# Substitutions in an antibody Fv directed at H-NS

A site built largely from loops, with charged, polar and hydrophobic side chains close together, poses a chemical problem: a binder must cover the nonpolar surface without stripping water from polar groups and leaving them unpaired. The target here is the DNA-binding protein H-NS from Burkholderiales, and the binder is an antibody Fv.

Target sequence: MSSYRELMEQKKNLDEQIAKVRKVEAATALAAIRAQIAEFGFTAQEVFPWQEPKKKAPAKYYDAQTGATWSGKGKPPRWIQGKDREAFLIQT

Starting design: VH: QVQLQQPGAELVKPGASVKVSCKASGYTFTKSPMYWVKQRPGQGLEWIGRISPEDDKTNYNQKFKGKATLTVDKSSSTAYMQLSSLTSEDSAVYYCAIRLLINRTVDYYWGQGTSVTVSS VL: DIVMTQSQKFMSTSVGDRVSVTCKASQNIDYLLAWYQQKPGQSPKALIYSASFRISGVPDRFTGSGSGTDFTLTISNVQSEDLAEYFCQQLNRLPTTFGAGTKLELK

Here is the predicted structure of the unmutated complex.
Amino acid sequence: MSSYRELMEQKKNLDEQIAKVRKVEAATALAAIRAQIAEFGFTAQEVFPWQEPKKKAPAKYYDAQTGATWSGKGKPPRWIQGKDREAFLIQT
Amino acid sequence: QVQLQQPGAELVKPGASVKVSCKASGYTFTKSPMYWVKQRPGQGLEWIGRISPEDDKTNYNQKFKGKATLTVDKSSSTAYMQLSSLTSEDSAVYYCAIRLLINRTVDYYWGQGTSVTVSS
Amino acid sequence: DIVMTQSQKFMSTSVGDRVSVTCKASQNIDYLLAWYQQKPGQSPKALIYSASFRISGVPDRFTGSGSGTDFTLTISNVQSEDLAEYFCQQLNRLPTTFGAGTKLELK
Repeated sequence: MSSYRELMEQKKNLDEQIAKVRKVEAATALAAIRAQIAEFGFTAQEVFPWQEPKKKAPAKYYDAQTGATWSGKGKPPRWIQGKDREAFLIQT
Repeated sequence: QVQLQQPGAELVKPGASVKVSCKASGYTFTKSPMYWVKQRPGQGLEWIGRISPEDDKTNYNQKFKGKATLTVDKSSSTAYMQLSSLTSEDSAVYYCAIRLLINRTVDYYWGQGTSVTVSS
Repeated sequence: DIVMTQSQKFMSTSVGDRVSVTCKASQNIDYLLAWYQQKPGQSPKALIYSASFRISGVPDRFTGSGSGTDFTLTISNVQSEDLAEYFCQQLNRLPTTFGAGTKLELK
């Protein structure tokens, strides 16, 4: 029956072997992916589809002291809490 | 360019009503609340209330609830303030006003005022 | 309601002087204060918003300062056209309220 120390040394050796094999296999996989990209003429955007960021709601309120804005949605910022919001209203 | 046009004077009898107009031009009427202010000699300025033309939402000074009624006509870009059950205490100059915050720049515009005189 | 107090009803000055008009709020209004100028027979004209920002076209001899409860409008190098009445207005809470005014007169 292997000692605790013997098992920990085996684990260390196996982890090192796994790292070596993973590096070689990852390089081979990357080369195959690059070959397929070249074969089919995929663009970077086709391989890594960019998702358009969620559209930010337009500012409704403006604080002259800080230059901060707020859309009016969600939790009110501290600079407008408890105050008459129309004192901060932006006209477009 | 921005203008708020008010009639110059209204002479009315006690117990009657009067409707003061404020015709707006030079900005997008629906985007700014219209404020109404009363000024009497020796009494200073009192805020009556405001109305948002976009949704007709009003906020009244409690002192003027039941006295003043604010309305708008979007098709003519005109705000109205009706004063009811007139007494001598209602004799004053009444202003309409707006605040515009455009491109981080604030401007205030006031009408020239309507002098309401309540006399028997 | 927030009471706005302008302790001096009248102030005497001369052309070229520096004068300060004060306004005190009965409770904290942060910086939500406007200053107005009014001449006889005219509507109020806004000078300062948010305590310290000049309205476009207002001469730089008009400066606003203060926050919280104590506010000052300073007029440096007073000109004859500056002889008028000056009001503060708080815009922090409804009902928005005005000071009683300070009339600037020629000495």

All structures and outcomes here are a model's predictions, not laboratory measurements. Binder residues are marked heavy or light and are numbered sequentially along each chain, not by an antibody convention. Each trial modifies the incumbent, the best design so far, and is compared with it. The first incumbent is the starting design, which has no reliable placement on the target.

## Trial 1: heavy R104K

According to the prediction, heavy R104K makes the binder no better or worse at holding the target. The substitution keeps a positive charge in CDR-H3, exchanging guanidinium for an amine. Neither version docks convincingly, and the incumbent stays.

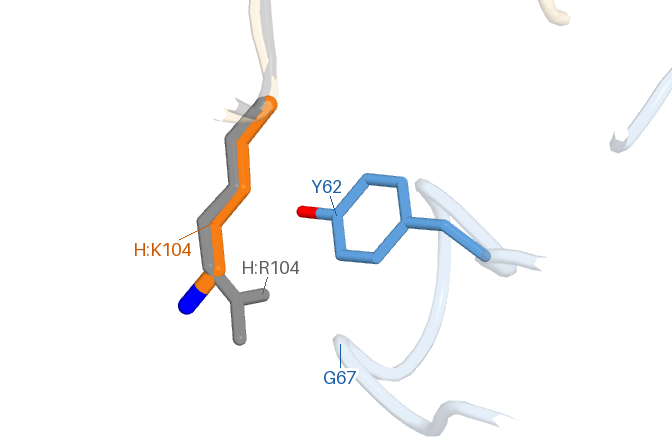
Heavy R104K near target Y62 and G67, with the old side chain in gray, the new one in orange and target residues in blue. The close-ups each come from a single predicted structure, whose polar contacts are dashed; some don't hold up in repeat predictions, and the text doesn't count them.

## Trial 2: heavy L101R

Heavy L101R is predicted to be binding-neutral. A branched hydrocarbon in CDR-H3 becomes a long cation, but the binder's placement remains uncertain, so no contacts can be assigned. Leucine is retained.

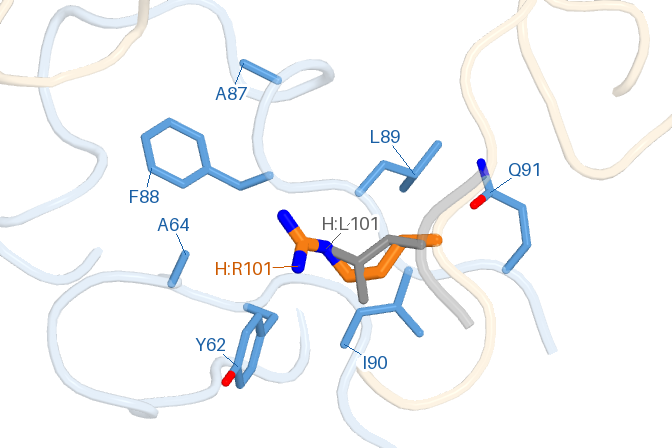
Heavy L101R with target residues including Y62, F88, I90 and Q91.

## Trial 3: heavy R104M/light Y49L

Relative to the incumbent, heavy R104M/light Y49L is expected to be detrimental to binding. It removes a charge from CDR-H3 and an aromatic ring from the light framework. Without a dependable pose or either change tested alone, the cause is unresolved, and both are discarded.

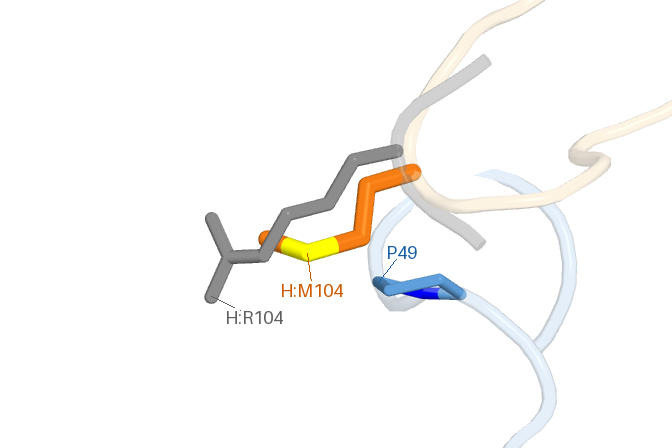
Heavy R104M near target P49, with the old binder overlaid on the new pose.

## Trial 4: heavy R50H/light R93K

In a word, the prediction for heavy R50H/light R93K is worse. CDR-H2 trades arginine for a shorter, mostly neutral histidine, while CDR-L3 keeps its charge. The heavy substitution is chemically the larger, but no trustworthy contacts tie the loss to it. Neither is kept.

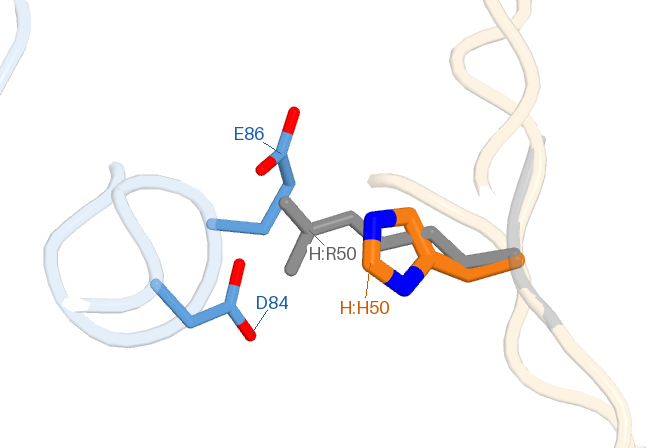
Heavy R50H near target D84 and E86, with the old binder overlaid on the new pose.

## Trial 5: heavy Y35T/R50Q

As modelled, heavy Y35T/R50Q makes the binder worse at holding the target. Both new side chains can form hydrogen bonds, but CDR-H1 loses a ring and CDR-H2 a charge. The complex is too uncertain to show which matters, and the pair is dropped.

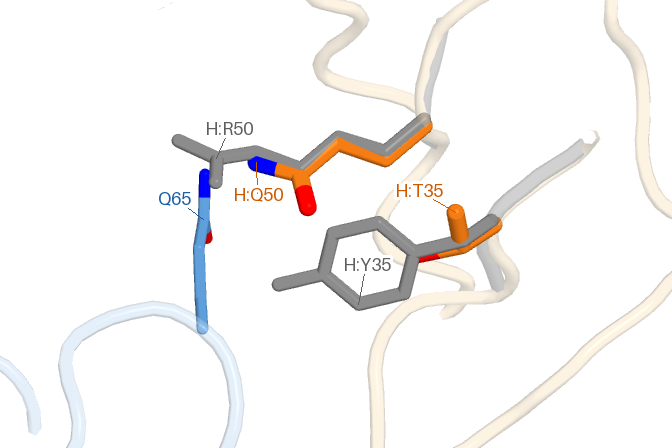
Heavy Y35T/R50Q near target Q65, with the old binder overlaid on the new pose.

## Trial 6: heavy R99D

Heavy R99D is a predicted loss for binding. It shortens a side chain at the base of CDR-H3 and reverses its charge. Either property may matter, though no reliable contacts explain the result. Arginine stays.

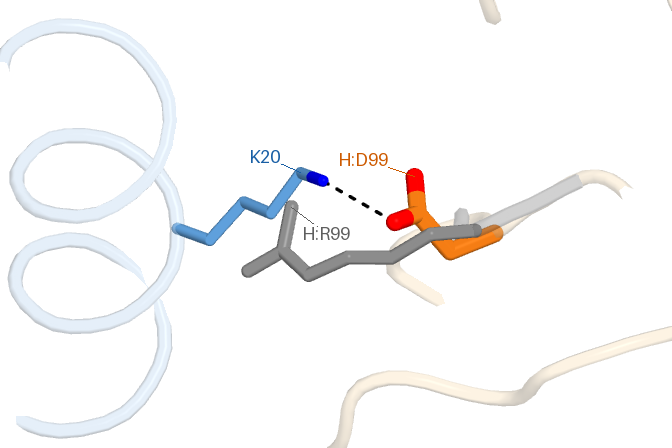
Heavy R99D near target K20, with the old binder overlaid on the new pose.

## Trial 7: heavy R99T/light F53L

Heavy R99T/light F53L is expected to impair binding relative to the incumbent. CDR-H3 again loses its arginine, now to a small neutral residue, and CDR-L2 loses an aromatic ring. Placement is still unresolved, the two effects cannot be separated, and neither substitution is adopted.

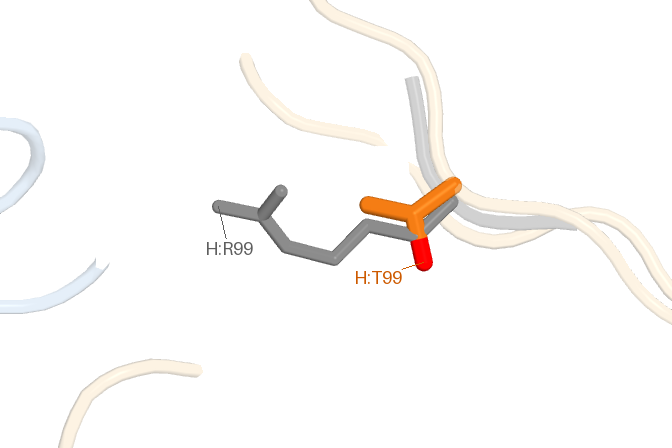
Heavy R99T, with the old binder overlaid on the new pose and no target residue near enough to draw.

## Trial 8: light F53K

The computed effect of light F53K is, in a word, neutral. An aromatic side chain in CDR-L2 becomes a flexible cation. Tolerance in a binder with no settled pose says little about this position's role, and phenylalanine remains.

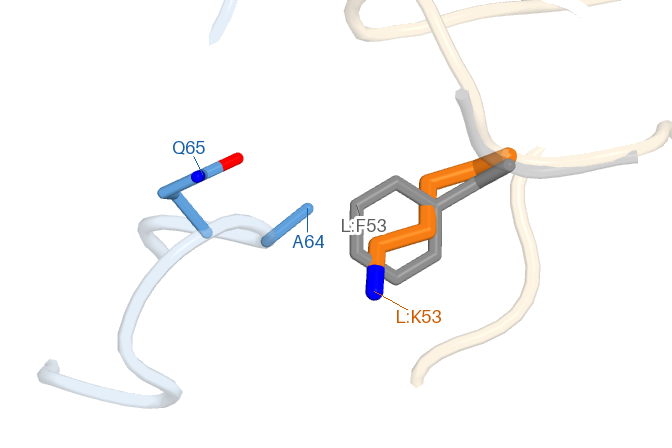
Light F53K beside target A64 and Q65.

## Trial 9: heavy L100A

According to the prediction, heavy L100A weakens the binder's hold on the target. Trimming leucine to a methyl group may remove support for CDR-H3, although no dependable contacts confirm this. The starting design remains the incumbent.

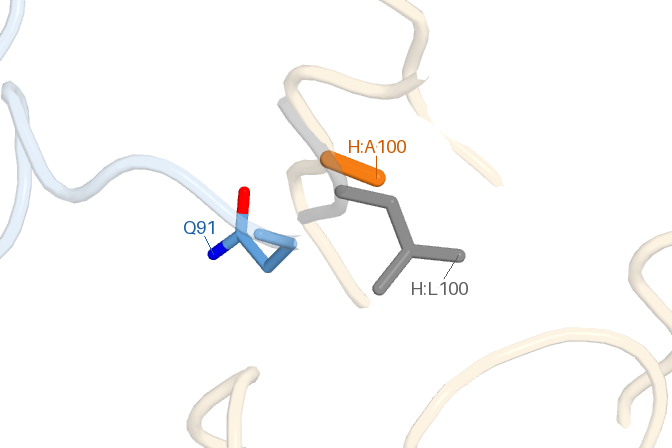
Heavy L100A beside target Q91.

## Trial 10: heavy L101M

Heavy L101M is a predicted gain for binding and is carried forward. The binder, previously unplaced, now adopts a credible pose. In CDR-H3, heavy M101 rests against target Y62 and I90, and its main chain hydrogen-bonds with target Q91, including a backbone-to-backbone pairing.

Methionine is nonpolar like leucine, but unbranched and more flexible. It plausibly adapts to this hydrophobic patch while letting the backbones meet. Arginine is also flexible but brings no gain in trial 2, perhaps because its charge is costly to bury.

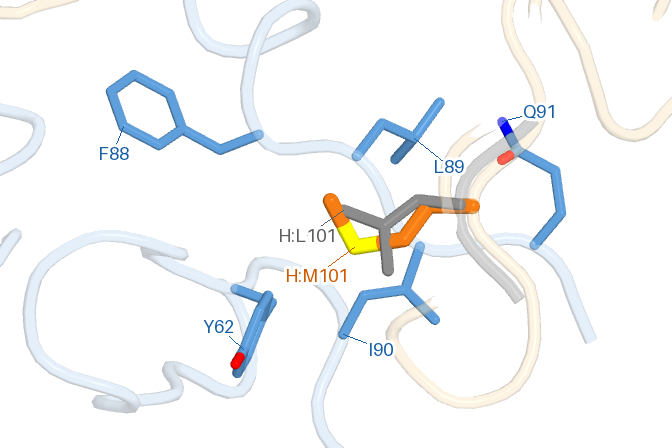
Heavy L101M among target Y62, F88, L89, I90 and Q91.

## Trial 11: heavy R104W

Against the new incumbent, heavy R104W is expected to be detrimental to binding. Heavy R104 lies against target Y62, whereas with tryptophan the pose becomes unreliable. A slender cation may suit the tyrosine ring better than a bulky indole does, consistent with the earlier tolerance of lysine. Arginine is retained.

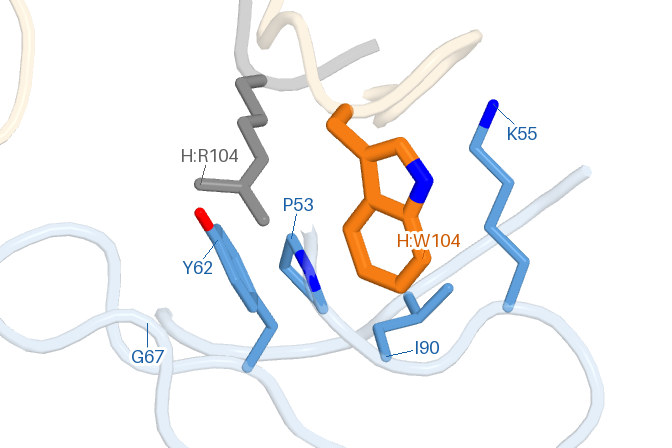
Heavy R104W with target residues including Y62, G67 and I90.

## Trial 12: heavy P33L/heavy M101I/light L32F

In short, heavy P33L/heavy M101I/light L32F is predicted to be far worse. In the incumbent, heavy P33 contacts target E86 and L89, heavy M101 engages target Y62, I90 and Q91, and light L32 meets target K83 and F88. The variant cannot be placed reliably and is rejected. Renewed branching at heavy 101 may contribute, but so may the added bulk in CDR-H1 and CDR-L1.

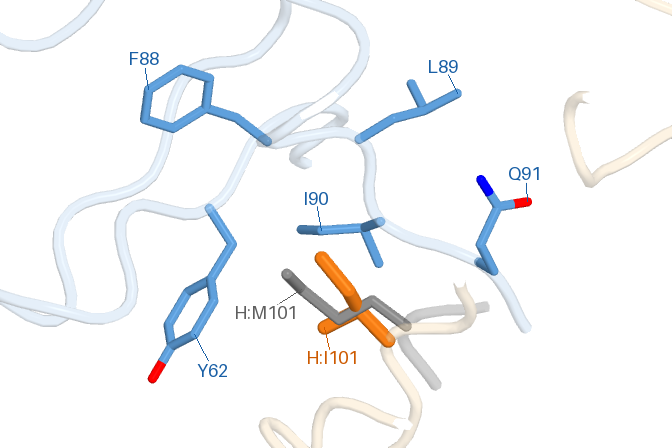
Heavy M101I among target Y62, F88, L89, I90 and Q91.

## Trial 13: heavy L100Q/light L32V/light L91Y

As modelled, heavy L100Q/light L32V/light L91Y makes the binder better at holding the target, and all three enter the incumbent. In CDR-L3, light Y91 sits against target A87, where leucine only grazes target D84 and A87. The smaller light V32 keeps contact with target F88 but gives up target K83, which light N92 now meets.

Heavy Q100 makes less contact with target Q91 than leucine does, and heavy R99 loses a hydrogen bond to the target L89 backbone. A better fit of the light chain may outweigh these losses, but no single substitution can be credited.

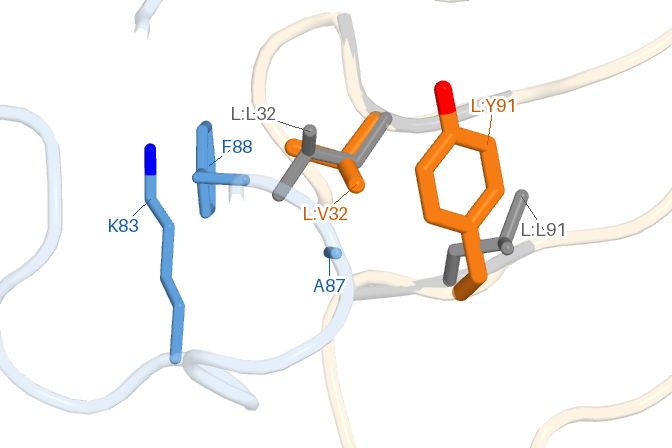
Light L32V/L91Y beside target K83, A87 and F88.

## Trial 14: heavy S32T/light L94F

Heavy S32T/light L94F is a computed loss for binding and is not kept. Threonine in CDR-H1 turns a marginal contact with target Q91 into a fuller one, while phenylalanine in CDR-L3 loses most of leucine's contact with target D84. Heavy S52 gains a hydrogen bond to target E86, and heavy R104 to the target G67 backbone, but the heavy K31 backbone loses its bond to target Q91. The lost interactions may matter more, though such mixed changes offer no clear explanation.

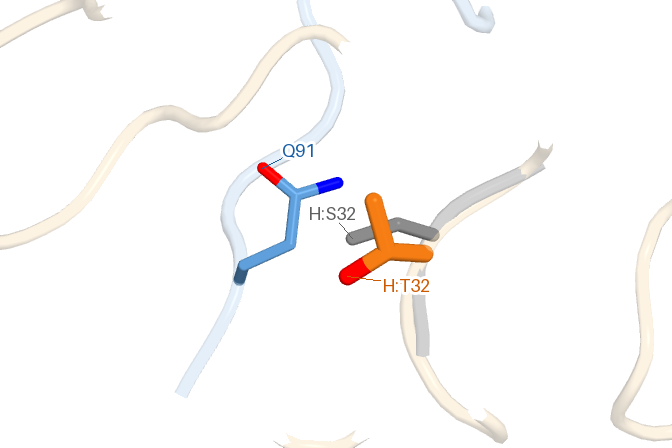
Heavy S32T beside target Q91.

## Trial 15: heavy R99P

Relative to the incumbent, heavy R99P is expected to be severely detrimental to binding. Arginine donates a hydrogen bond to the target E86 backbone, and with proline no credible pose remains. Proline cannot donate that bond and may also distort CDR-H3. Arginine stays, as in the other trials that replace it.

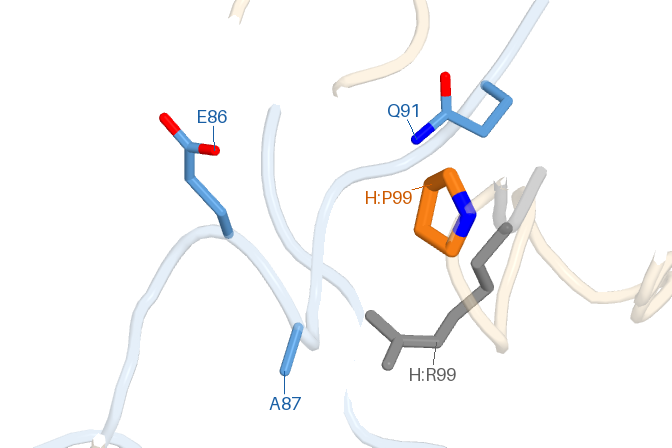
Heavy R99P near target E86, A87 and Q91.

## Trial 16: light S50R/R93S

In a word, the prediction for light S50R/R93S is worse. In CDR-L2, light R50 preserves serine's main-chain hydrogen bond to target Q65. It adds a salt bridge with target D63, packing against target Q65 and F88, and a hydrogen bond to the target A87 backbone. However, light Y31 no longer rests against target D63. Light 93 only brushes target G82 in either form.

The added contacts do not account for a loss. The cost of desolvating the new arginine, or the removal of light R93, might. Both substitutions are discarded.

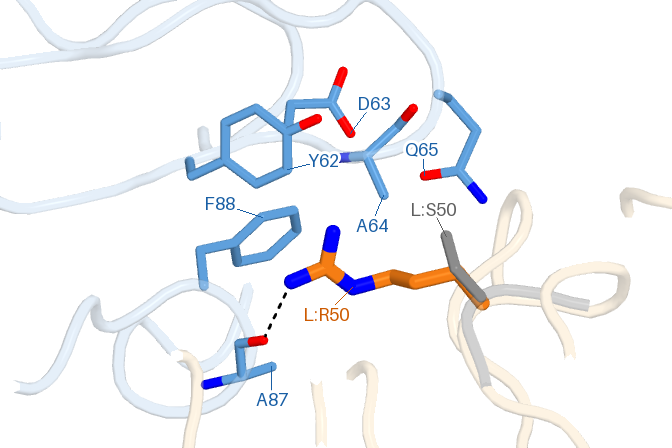
Light S50R with target residues including D63, Q65, A87 and F88.

## Trial 17: heavy P33S

According to the prediction, heavy P33S improves the binder's hold on the target, and it joins the incumbent. Proline's packing against target E86 and L89 gives way to a hydrogen bond from serine to that glutamate. A small hydroxyl donor plausibly suits the carboxylate better than a nonpolar ring does. Heavy R99 also gains a hydrogen bond to the target A87 backbone, and heavy M101 reaches target F88.

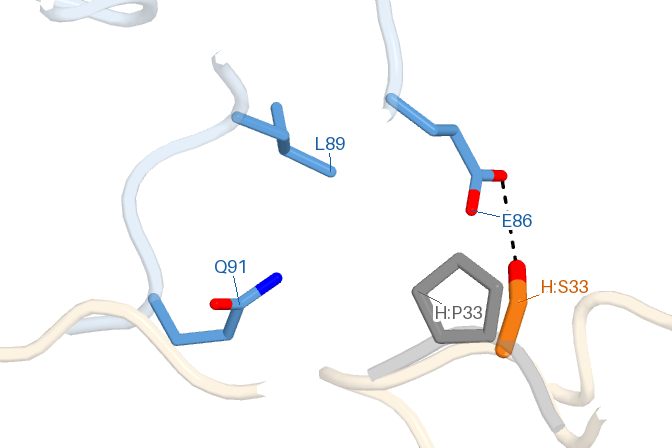
Heavy P33S near target E86, L89 and Q91.

## Trial 18: light S50M/S52N

Light S50M/S52N is a predicted gain for binding, and both substitutions are kept. Light M50 retains the main-chain bond to target Q65 and adds packing against target A87 and F88, without the charge that arginine brings. Light N52 hydrogen-bonds to target Q65, which serine scarcely reaches.

Heavy R99 loses its bond to the target A87 backbone, and light Y31 its packing against target D63. The new CDR-L2 contacts appear to compensate, though their separate contributions are unknown.

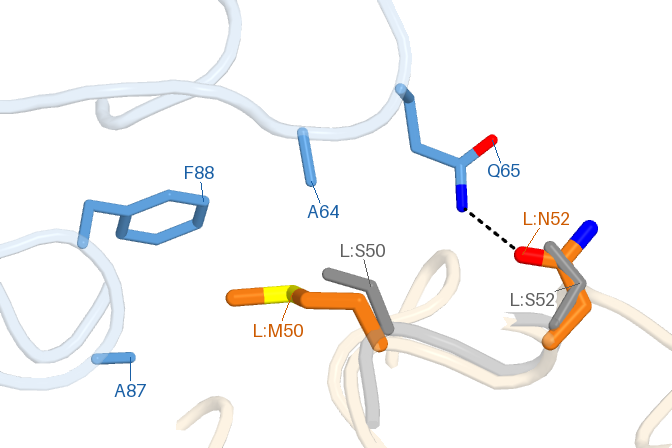
Light S50M/S52N beside target A64, Q65, A87 and F88.

## Heavy P33S/L100Q/L101M with light L32V/S50M/S52N/L91Y

The best design overall combines these substitutions. It is predicted to bind far better than the starting design, although confidence in its modelled interface is only moderate.

Final design: VH: QVQLQQPGAELVKPGASVKVSCKASGYTFTKSSMYWVKQRPGQGLEWIGRISPEDDKTNYNQKFKGKATLTVDKSSSTAYMQLSSLTSEDSAVYYCAIRQMINRTVDYYWGQGTSVTVSS VL: DIVMTQSQKFMSTSVGDRVSVTCKASQNIDYVLAWYQQKPGQSPKALIYMANFRISGVPDRFTGSGSGTDFTLTISNVQSEDLAEYFCQQYNRLPTTFGAGTKLELK

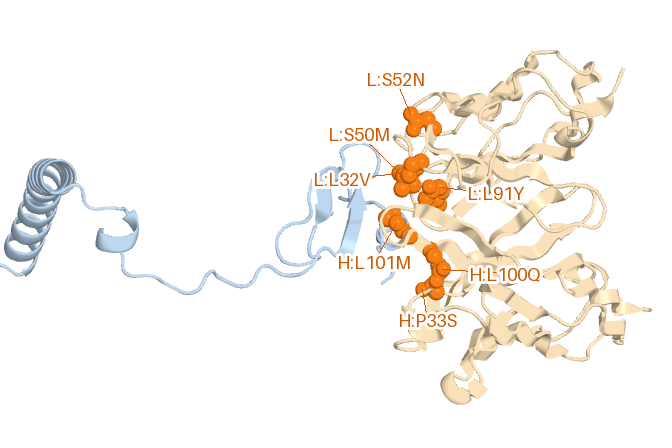
The whole final complex, with the target in pale blue, the binder in pale orange and side chains that differ from the start as orange spheres.

The predictions favor flexible, nonpolar side chains over target Y62, A87, F88 and I90. Methionine at heavy 101 has the most direct support, while light M50 and Y91 are supported only in combination with other changes. Heavy R104 also covers target Y62.

Around this patch, they favor matched polar partners. Target E86 takes hydrogen bonds from heavy S33 and Y35, and heavy R50 forms salt bridges with target D84 and E86. Light D30 pairs with target K83, light Y31 with target D63, and light N52 with target Q65. Main-chain hydrogen bonds link heavy K31 and M101 to target Q91, light M50 to target Q65, and light N92 to target D84.

The predictions disfavor replacing heavy R99, especially with proline, even though it is not among the final contacts. They also disfavor alanine at heavy 100 and tryptophan at heavy 104. With less certainty, because these changes come in combinations, they argue against removing heavy R50, placing arginine at light 50, and adding bulk at heavy 33, light 32 or light 94.